# Designing a minibinder against ferrous iron transport protein A

The target is ferrous iron transport protein A from Proteinivoraceae.

Target sequence: MCLYNMKANCRGIIVNTPSNTLLEALGVRKGKCFLCKVKQPFGGPMVIQIDERKVAIDKTIAENIIIQELEQVKEAI

Starting binder sequence: GRRVEVRVYYVSSDFPSIDDAKKKVKEIAKKYGFEFLEESEVTYIKGNKELPALFLLFKSKDEGSDVSAFVYQHGDKTYATLYEATVEDD

Folding the sequences together gives this model.
């Protein structure tokens, strides 16, 4: 699924990103775990937290970031 | 499915700085009875630019909704939006 479709207060892992040096510089890259904070209304940016940093990502960019949503129930196996 | 209802309490672009816009947003949120919870500096990736921005979170009066504000600077303008979003399941 793409990042822009995540629900607020859900966690995920980044699977793939478009080529973008700003994303990499801010720690938005494959394998990173993140928390989705909020999506702004009317096609506004998606705010996520990676480590100690919050990043707002434009809709068009967030639609091209592929993520896997984390489910806590599966952790124990 | 899922639906989101949105109410906008404040929109402006007339601030010289993020700090001025933040103060006004907090004042307006207080007038509506929204309790301040969190303030975070945010880097906003907009197209091929990175912009300074601020995310604010407030406690809503109603259960099941989030009140937040997003403040960012682009060019010589600072934009601020205070809104409430409610998520409802089908």

Every structure and effect described here comes from computation rather than measurement.

## V to M at position 6, E to Y at position 38, T to Y at position 43

This mutant ranks lower than the starting design, which remains the current lead. On the binder's second strand, Y43 keeps its backbone hydrogen bonds and reaches target R53, but neutral Y38 cannot replace the salt bridges from E38 to target K37 and K54. On the first strand, M6 loses target F42. These losses may outweigh the new contacts.

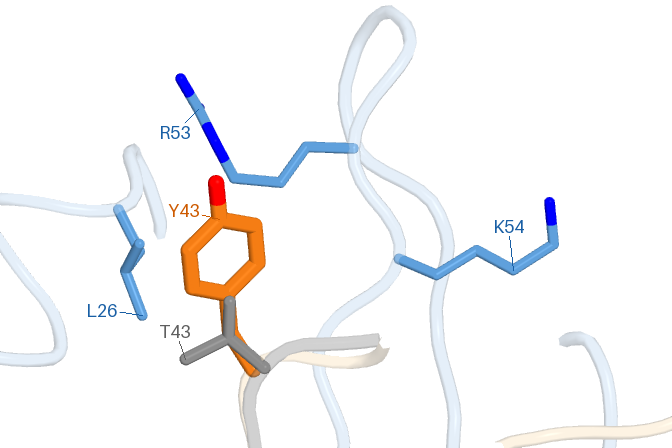
T to Y at position 43 near target L26, R53 and K54, with the old side chain gray, the new one orange and target residues blue. In every panel, a dashed line is a polar contact in that particular model; the text follows the consensus of the predictions, so the two can differ.

## E to D at position 38, E to A at position 50

The pair is predicted to be harmless, but brings no gain and is not kept. The shorter D38 loses the salt bridges to target K37 and K54, while A50, on the third strand, settles against target L22. Binder K46 also gains a salt bridge to target D58, so the changes may cancel.

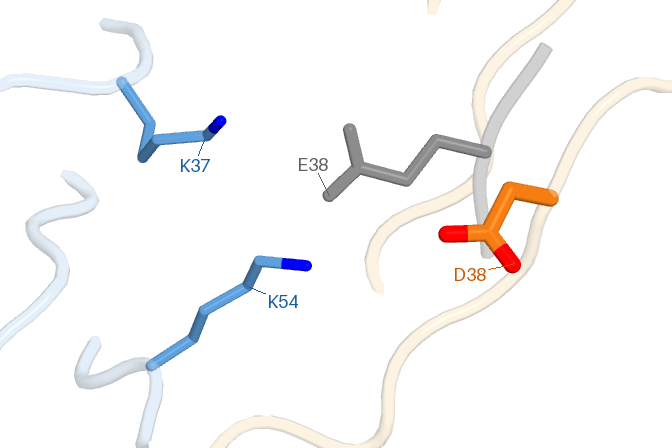
E to D at position 38, with target K37 and K54.

## G to L at position 47, N to F at position 48, Y to E at position 83

A large predicted loss follows, and the mutant cannot be placed reliably on the target. In the current lead, the backbone of loop residue G47 hydrogen-bonds to target D58, and Y83 lies against target Q40 and P41. Leucine may restrict a loop that needs glycine's flexibility, though no mutation is isolated.

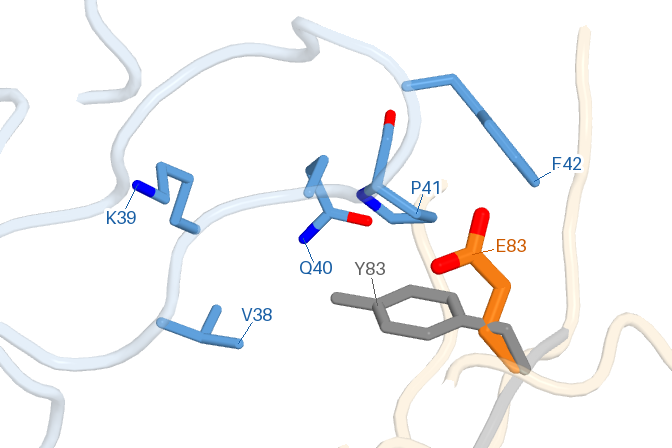
Y to E at position 83, overlaid on the earlier design's pose beside target V38 to F42.

## Y to M at position 44, S to V at position 68, F to Y at position 70

This combination is predicted to impair binding severely, leaving no dependable model of the complex. In the current lead, the rings of Y44 and F70 both cover target P45 and A56. Removing one ring while adding a hydroxyl to the other may disturb this nonpolar patch.

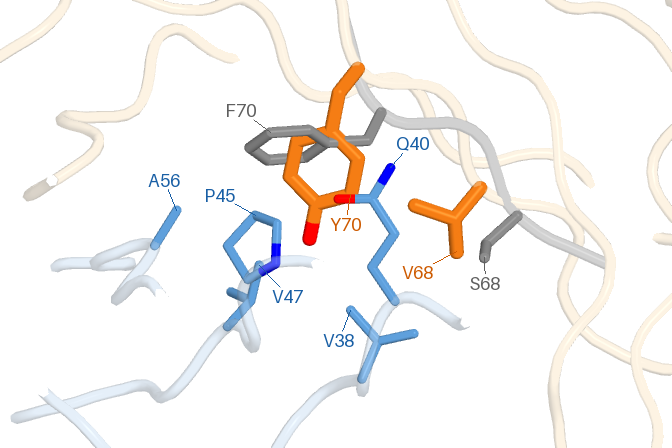
F to Y at position 70 and S to V at position 68, with target V38, Q40, P45, V47 and A56.

## Y to Q at position 83

The mutation is a predicted gain and gives a new current lead. On the fifth strand, tyrosine contacts target Q40 and P41 and hydrogen-bonds to Q40. Glutamine instead bonds to the backbone of target K39, and binder F55 gains contact with target K37. A slim, flexible amide seems to suit this stretch of target strand better than a ring.

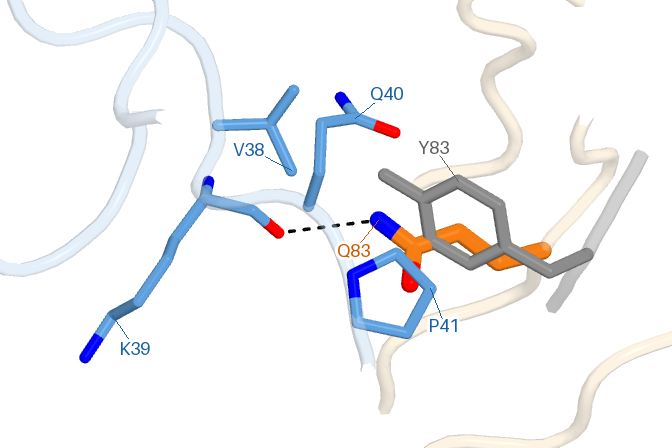
Y to Q at position 83, with target V38, K39, Q40 and P41.

## E to P at position 50, F to V at position 55, D to K at position 66

This mutant is expected to be a weaker binder. On the third strand, F55 spans target K37, V38 and K54, whereas valine reaches only target V47. Binder positions 50 and 66 keep similar contacts, so the missing ring is a plausible cause, although proline could also strain its strand.

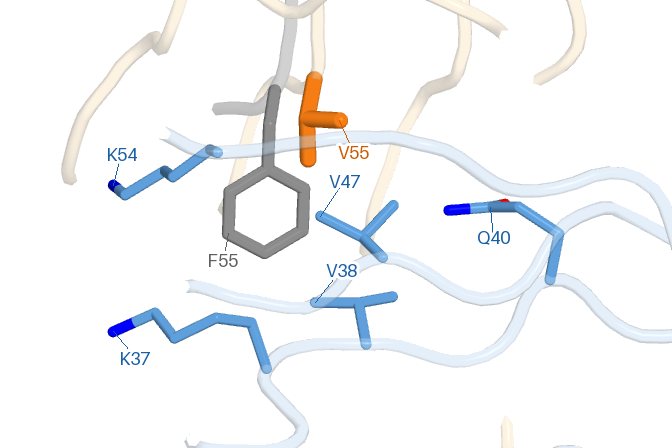
F to V at position 55, with target K37, V38, Q40, V47 and K54.

## I to A at position 45, F to K at position 55, Q to N at position 83

The mutant ranks far lower, and its placement is uncertain. Alanine removes most of a side chain that contacts target L22, L23, L26 and V55. Lysine would bring positive charge near target K37 and K54, and asparagine may be too short to reach the backbone of target K39. Any of these could contribute.

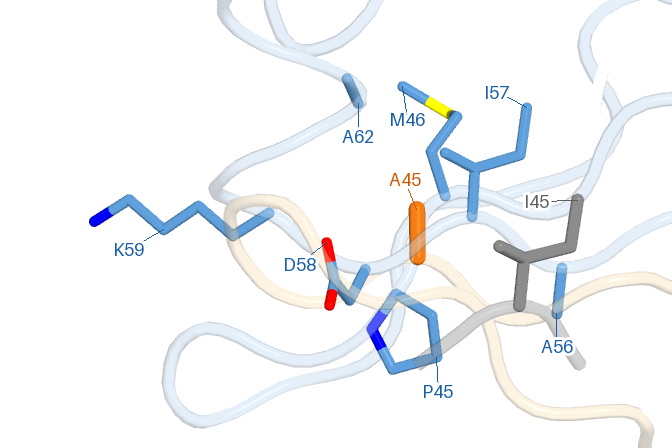
I to A at position 45, overlaid on the earlier design's pose, with target residues including A56, I57 and D58.

## K to R at position 49, F to T at position 70

Predicted binding is about unchanged, and the current lead stays. On the fourth strand, T70 gives up the ring's contacts with target P45, V47 and A56 but hydrogen-bonds to target Q40. Binder position 49 only grazes target L22 either way. The F70 ring therefore looks dispensable despite its broad contact.

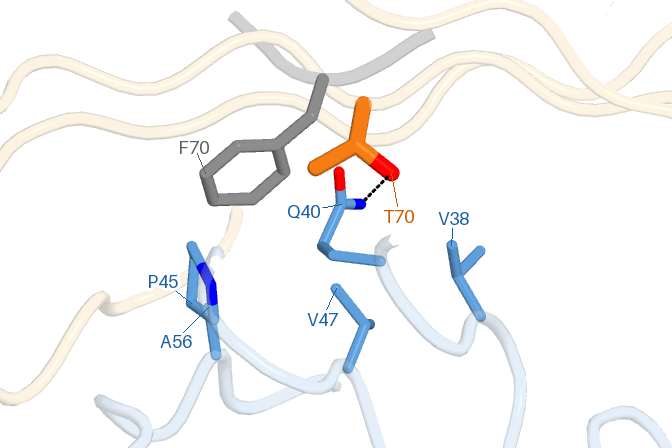
F to T at position 70, with target V38, Q40, P45, V47 and A56.

## N to L at position 48, K to F at position 49, T to F at position 81

Together these mutations are predicted to be harmful. Binder T81 rests against target P41, but phenylalanine only skims that region, and nearby binder Q83 loses its bond to target K39. The ring may be too bulky for the fifth strand to sit closely. Binder L48 and F49 add no substantial contact.

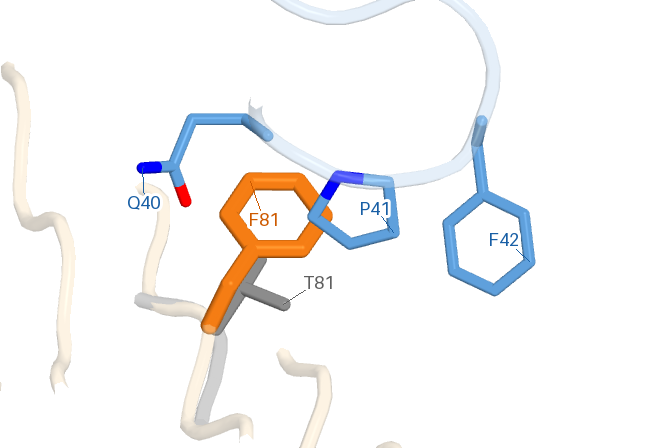
T to F at position 81, with target Q40, P41 and F42.

## K to N at position 46

This mutant ranks level with the current lead and is set aside. Both side chains, at the end of the second strand, make only marginal contact with target D58, which may explain why losing the charge matters little.

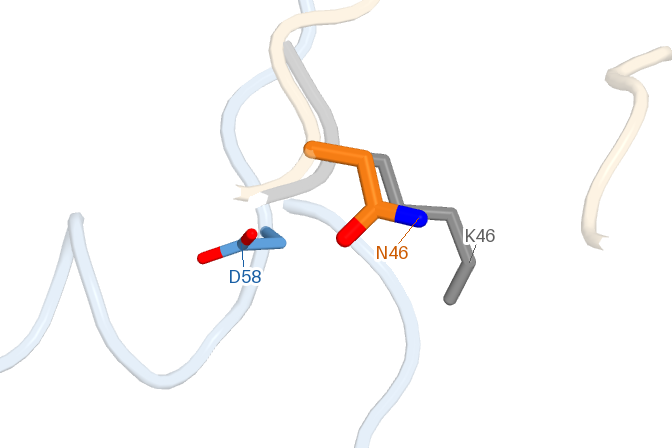
K to N at position 46, with target D58.

## K to R at position 46, F to W at position 70

A much weaker binder is expected, and no reliable bound arrangement emerges. Arginine preserves the charge at a position that tolerates asparagine, so suspicion falls on tryptophan. Its larger ring may not fit where F70 meets target Q40, P45, V47 and A56.

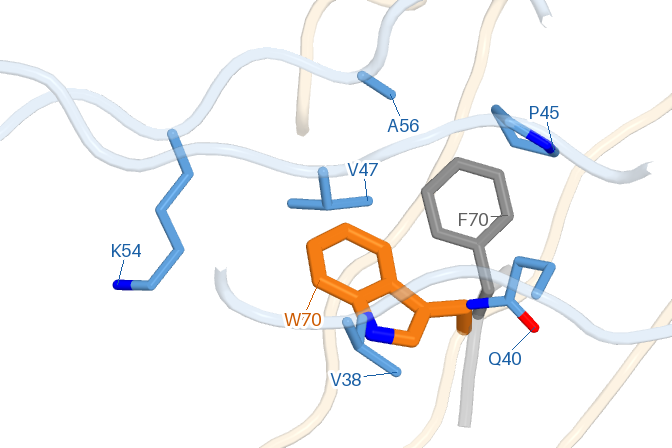
F to W at position 70, with target V38, Q40, P45, V47, K54 and A56.

## E to L at position 50, F to G at position 70

This pair is predicted to improve binding, and both mutations enter the current lead. L50 keeps the contact with target L22 and offers it a nonpolar partner. G70 scarcely reaches the target, but binder Y72 now meets target Q40, and binder I45 trades target V55 for I57 and I61. Removing the ring may let the surfaces settle differently, although the two effects cannot be separated.

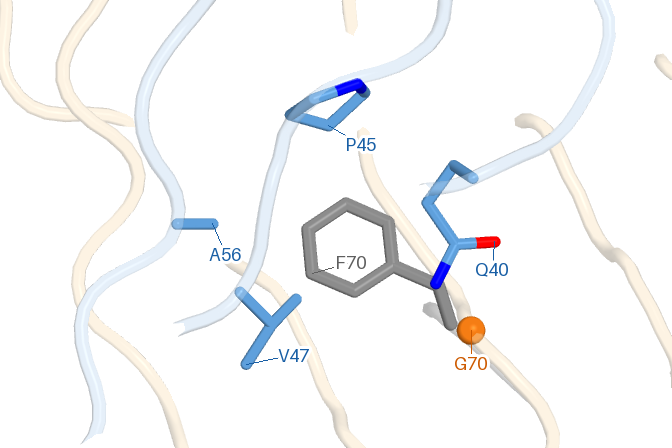
F to G at position 70, with target Q40, P45, V47 and A56.

## V to W at position 42, G to L at position 47, L to D at position 50

The predicted loss is large, and the complex cannot be modelled with confidence. Tryptophan may crowd the place where V42 meets target K54 and A56, and aspartate would put charge beside target L22. Leucine could distort the loop where G47 bonds to target N20. Both mutants carrying L47 fare badly, but neither isolates it.

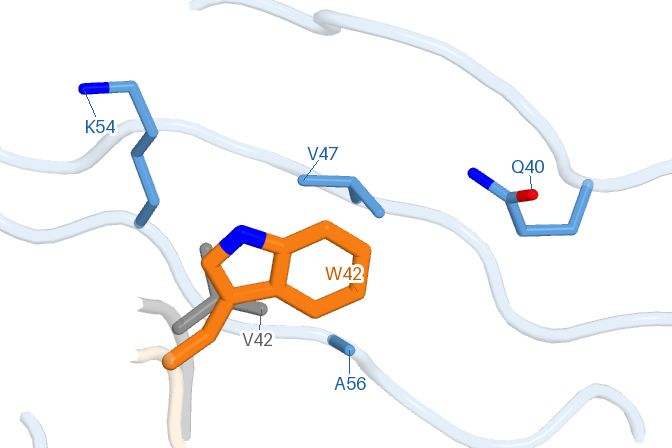
V to W at position 42, with target Q40, V47, K54 and A56.

## K to R at position 46

Alone, this mutation is predicted to be neutral, so the current lead stands. K46 now forms a salt bridge with target D58, and arginine keeps the contact without the bridge. That charge pairing appears to contribute little.

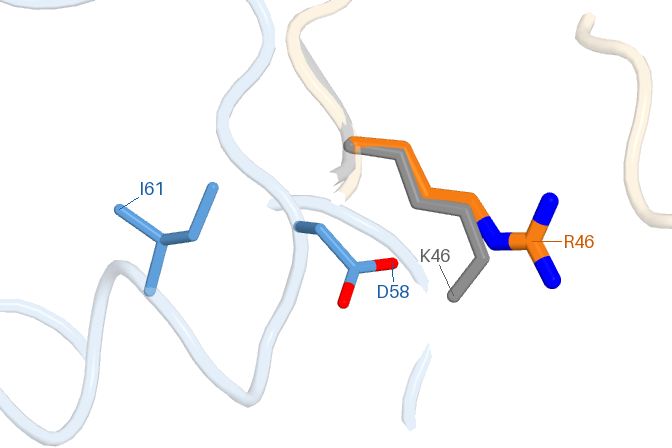
K to R at position 46, with target D58 and I61.

## Q to Y at position 83

Restoring tyrosine is predicted to impair binding greatly. It regains target Q40 and P41, but the bond to the backbone of target K39 disappears, and binder F55 loses target K37 and K54. A side chain can thus touch more of the target while apparently spoiling the fit nearby.

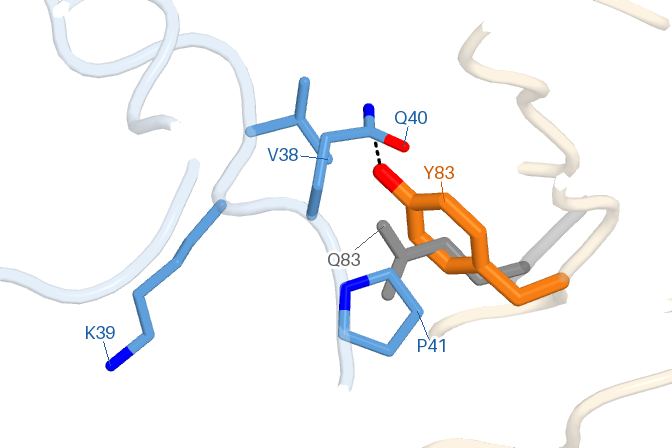
Q to Y at position 83, with target V38, K39, Q40 and P41.

## I to L at position 45, K to R at position 46, F to Y at position 55

This mutant ranks higher and becomes the current lead. L45 retains target L22, L23, L26 and I61 but loses I57, R46 drops the salt bridge to target D58, and Y55 keeps the partners of F55. Elsewhere, binder T43 gains a backbone hydrogen bond to target K54, and binder L50 reaches target L26. The mutated residues' own contacts do not explain the gain. Since R46 alone is neutral, a subtle adjustment by L45 or Y55 seems likelier.

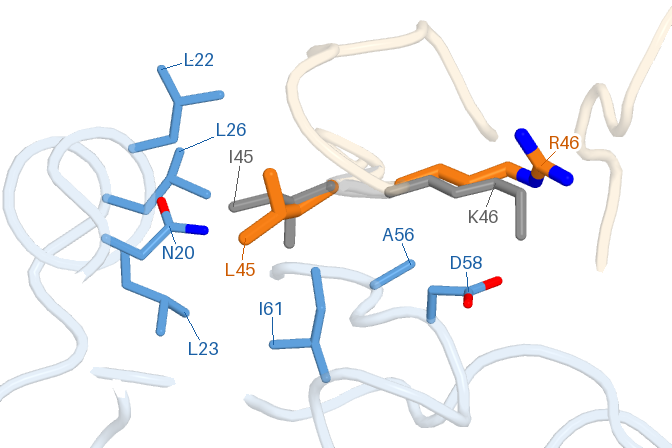
I to L at position 45 and K to R at position 46, with target residues including L22, L23, L26, D58 and I61.

## N to G at position 48, D to K at position 76, Q to Y at position 83

These mutations are predicted to be very harmful, and the binder's position becomes uncertain. Its loop residues N48 and D76 have little or no target contact in the current lead. Tyrosine at position 83 causes a large predicted loss by itself in the previous lead, making it the main suspect.

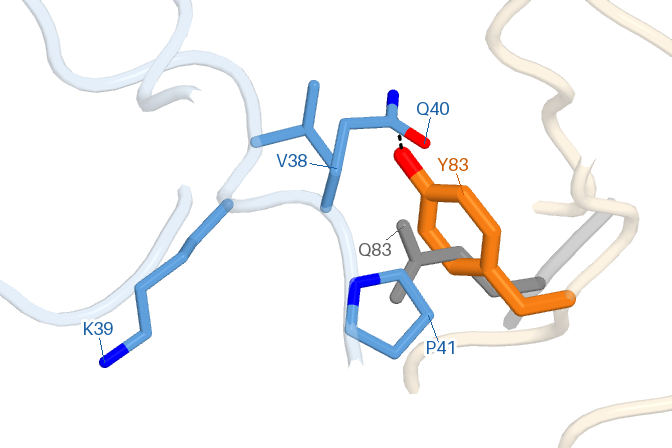
Q to Y at position 83, beside target V38 to P41.

## T to P at position 43, S to W at position 68, T to L at position 81

The mutant ranks far below the current lead. Proline has no backbone amide hydrogen, and P43 loses the backbone bond to target K54, as binder S40 also loses its hold on that residue. L81 cannot make threonine's hydrogen bond to target Q40. W68 gains contact with target V38, but the broken bonds plausibly count for more.

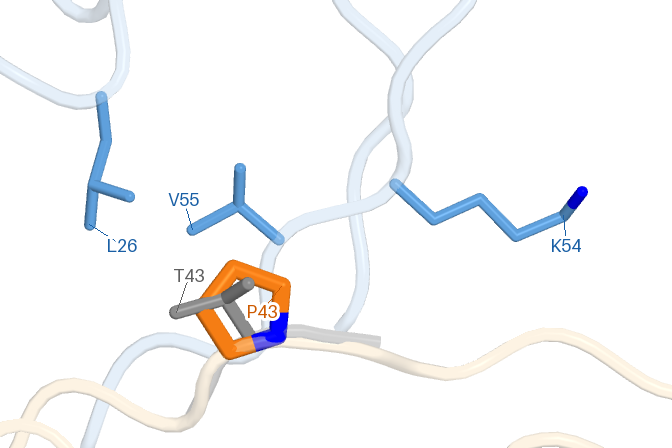
T to P at position 43, with target L26, K54 and V55.

## The final design and what the target wants

The best design ranks far higher than the start and has a confidently predicted interface. It carries L45, R46, L50, Y55, G70 and Q83.

Final binder sequence: GRRVEVRVYYVSSDFPSIDDAKKKVKEIAKKYGFEFLEESEVTYLRGNKLLPALYLLFKSKDEGSDVSAGVYQHGDKTYATLQEATVEDD

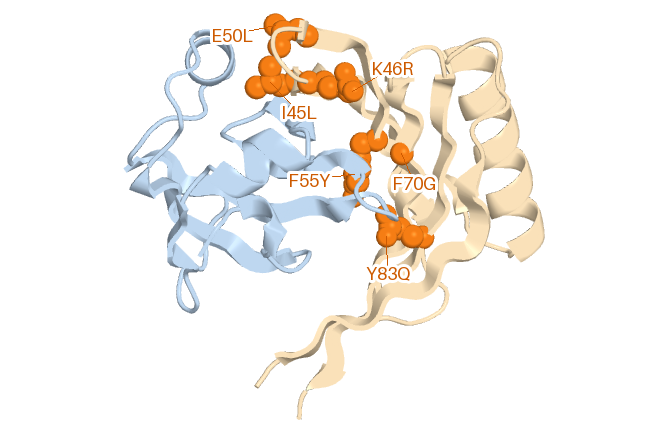
The final complex, with the target pale blue, the binder pale orange and side chains that differ from the start as orange spheres.

The predictions favor a binder strand that pairs with the target's backbone, through binder positions 43 and 45 and target K54, A56 and D58. Binder V42 and Y44 line this pairing, and E38 and S40 engage target K54. Nonpolar side chains at binder positions 45 and 50 suit the helical patch around target L22 and L26, while an aromatic ring at position 55 covers target K37, V38 and K54.

Near target V38 to P41, the predictions favor modest size and hydrogen bonding: glutamine at binder position 83, threonine at 81 and a small residue at 70. Glutamine has the firmest support, because single mutations test it in both directions. Binder position 46 is tolerant.

The clearest thing to avoid is tyrosine at binder position 83. Combined mutants also argue, less directly, against proline at 43, a shortened side chain at 45, leucine at 47, loss of the ring at 55, and added bulk at 42, 70 or 81.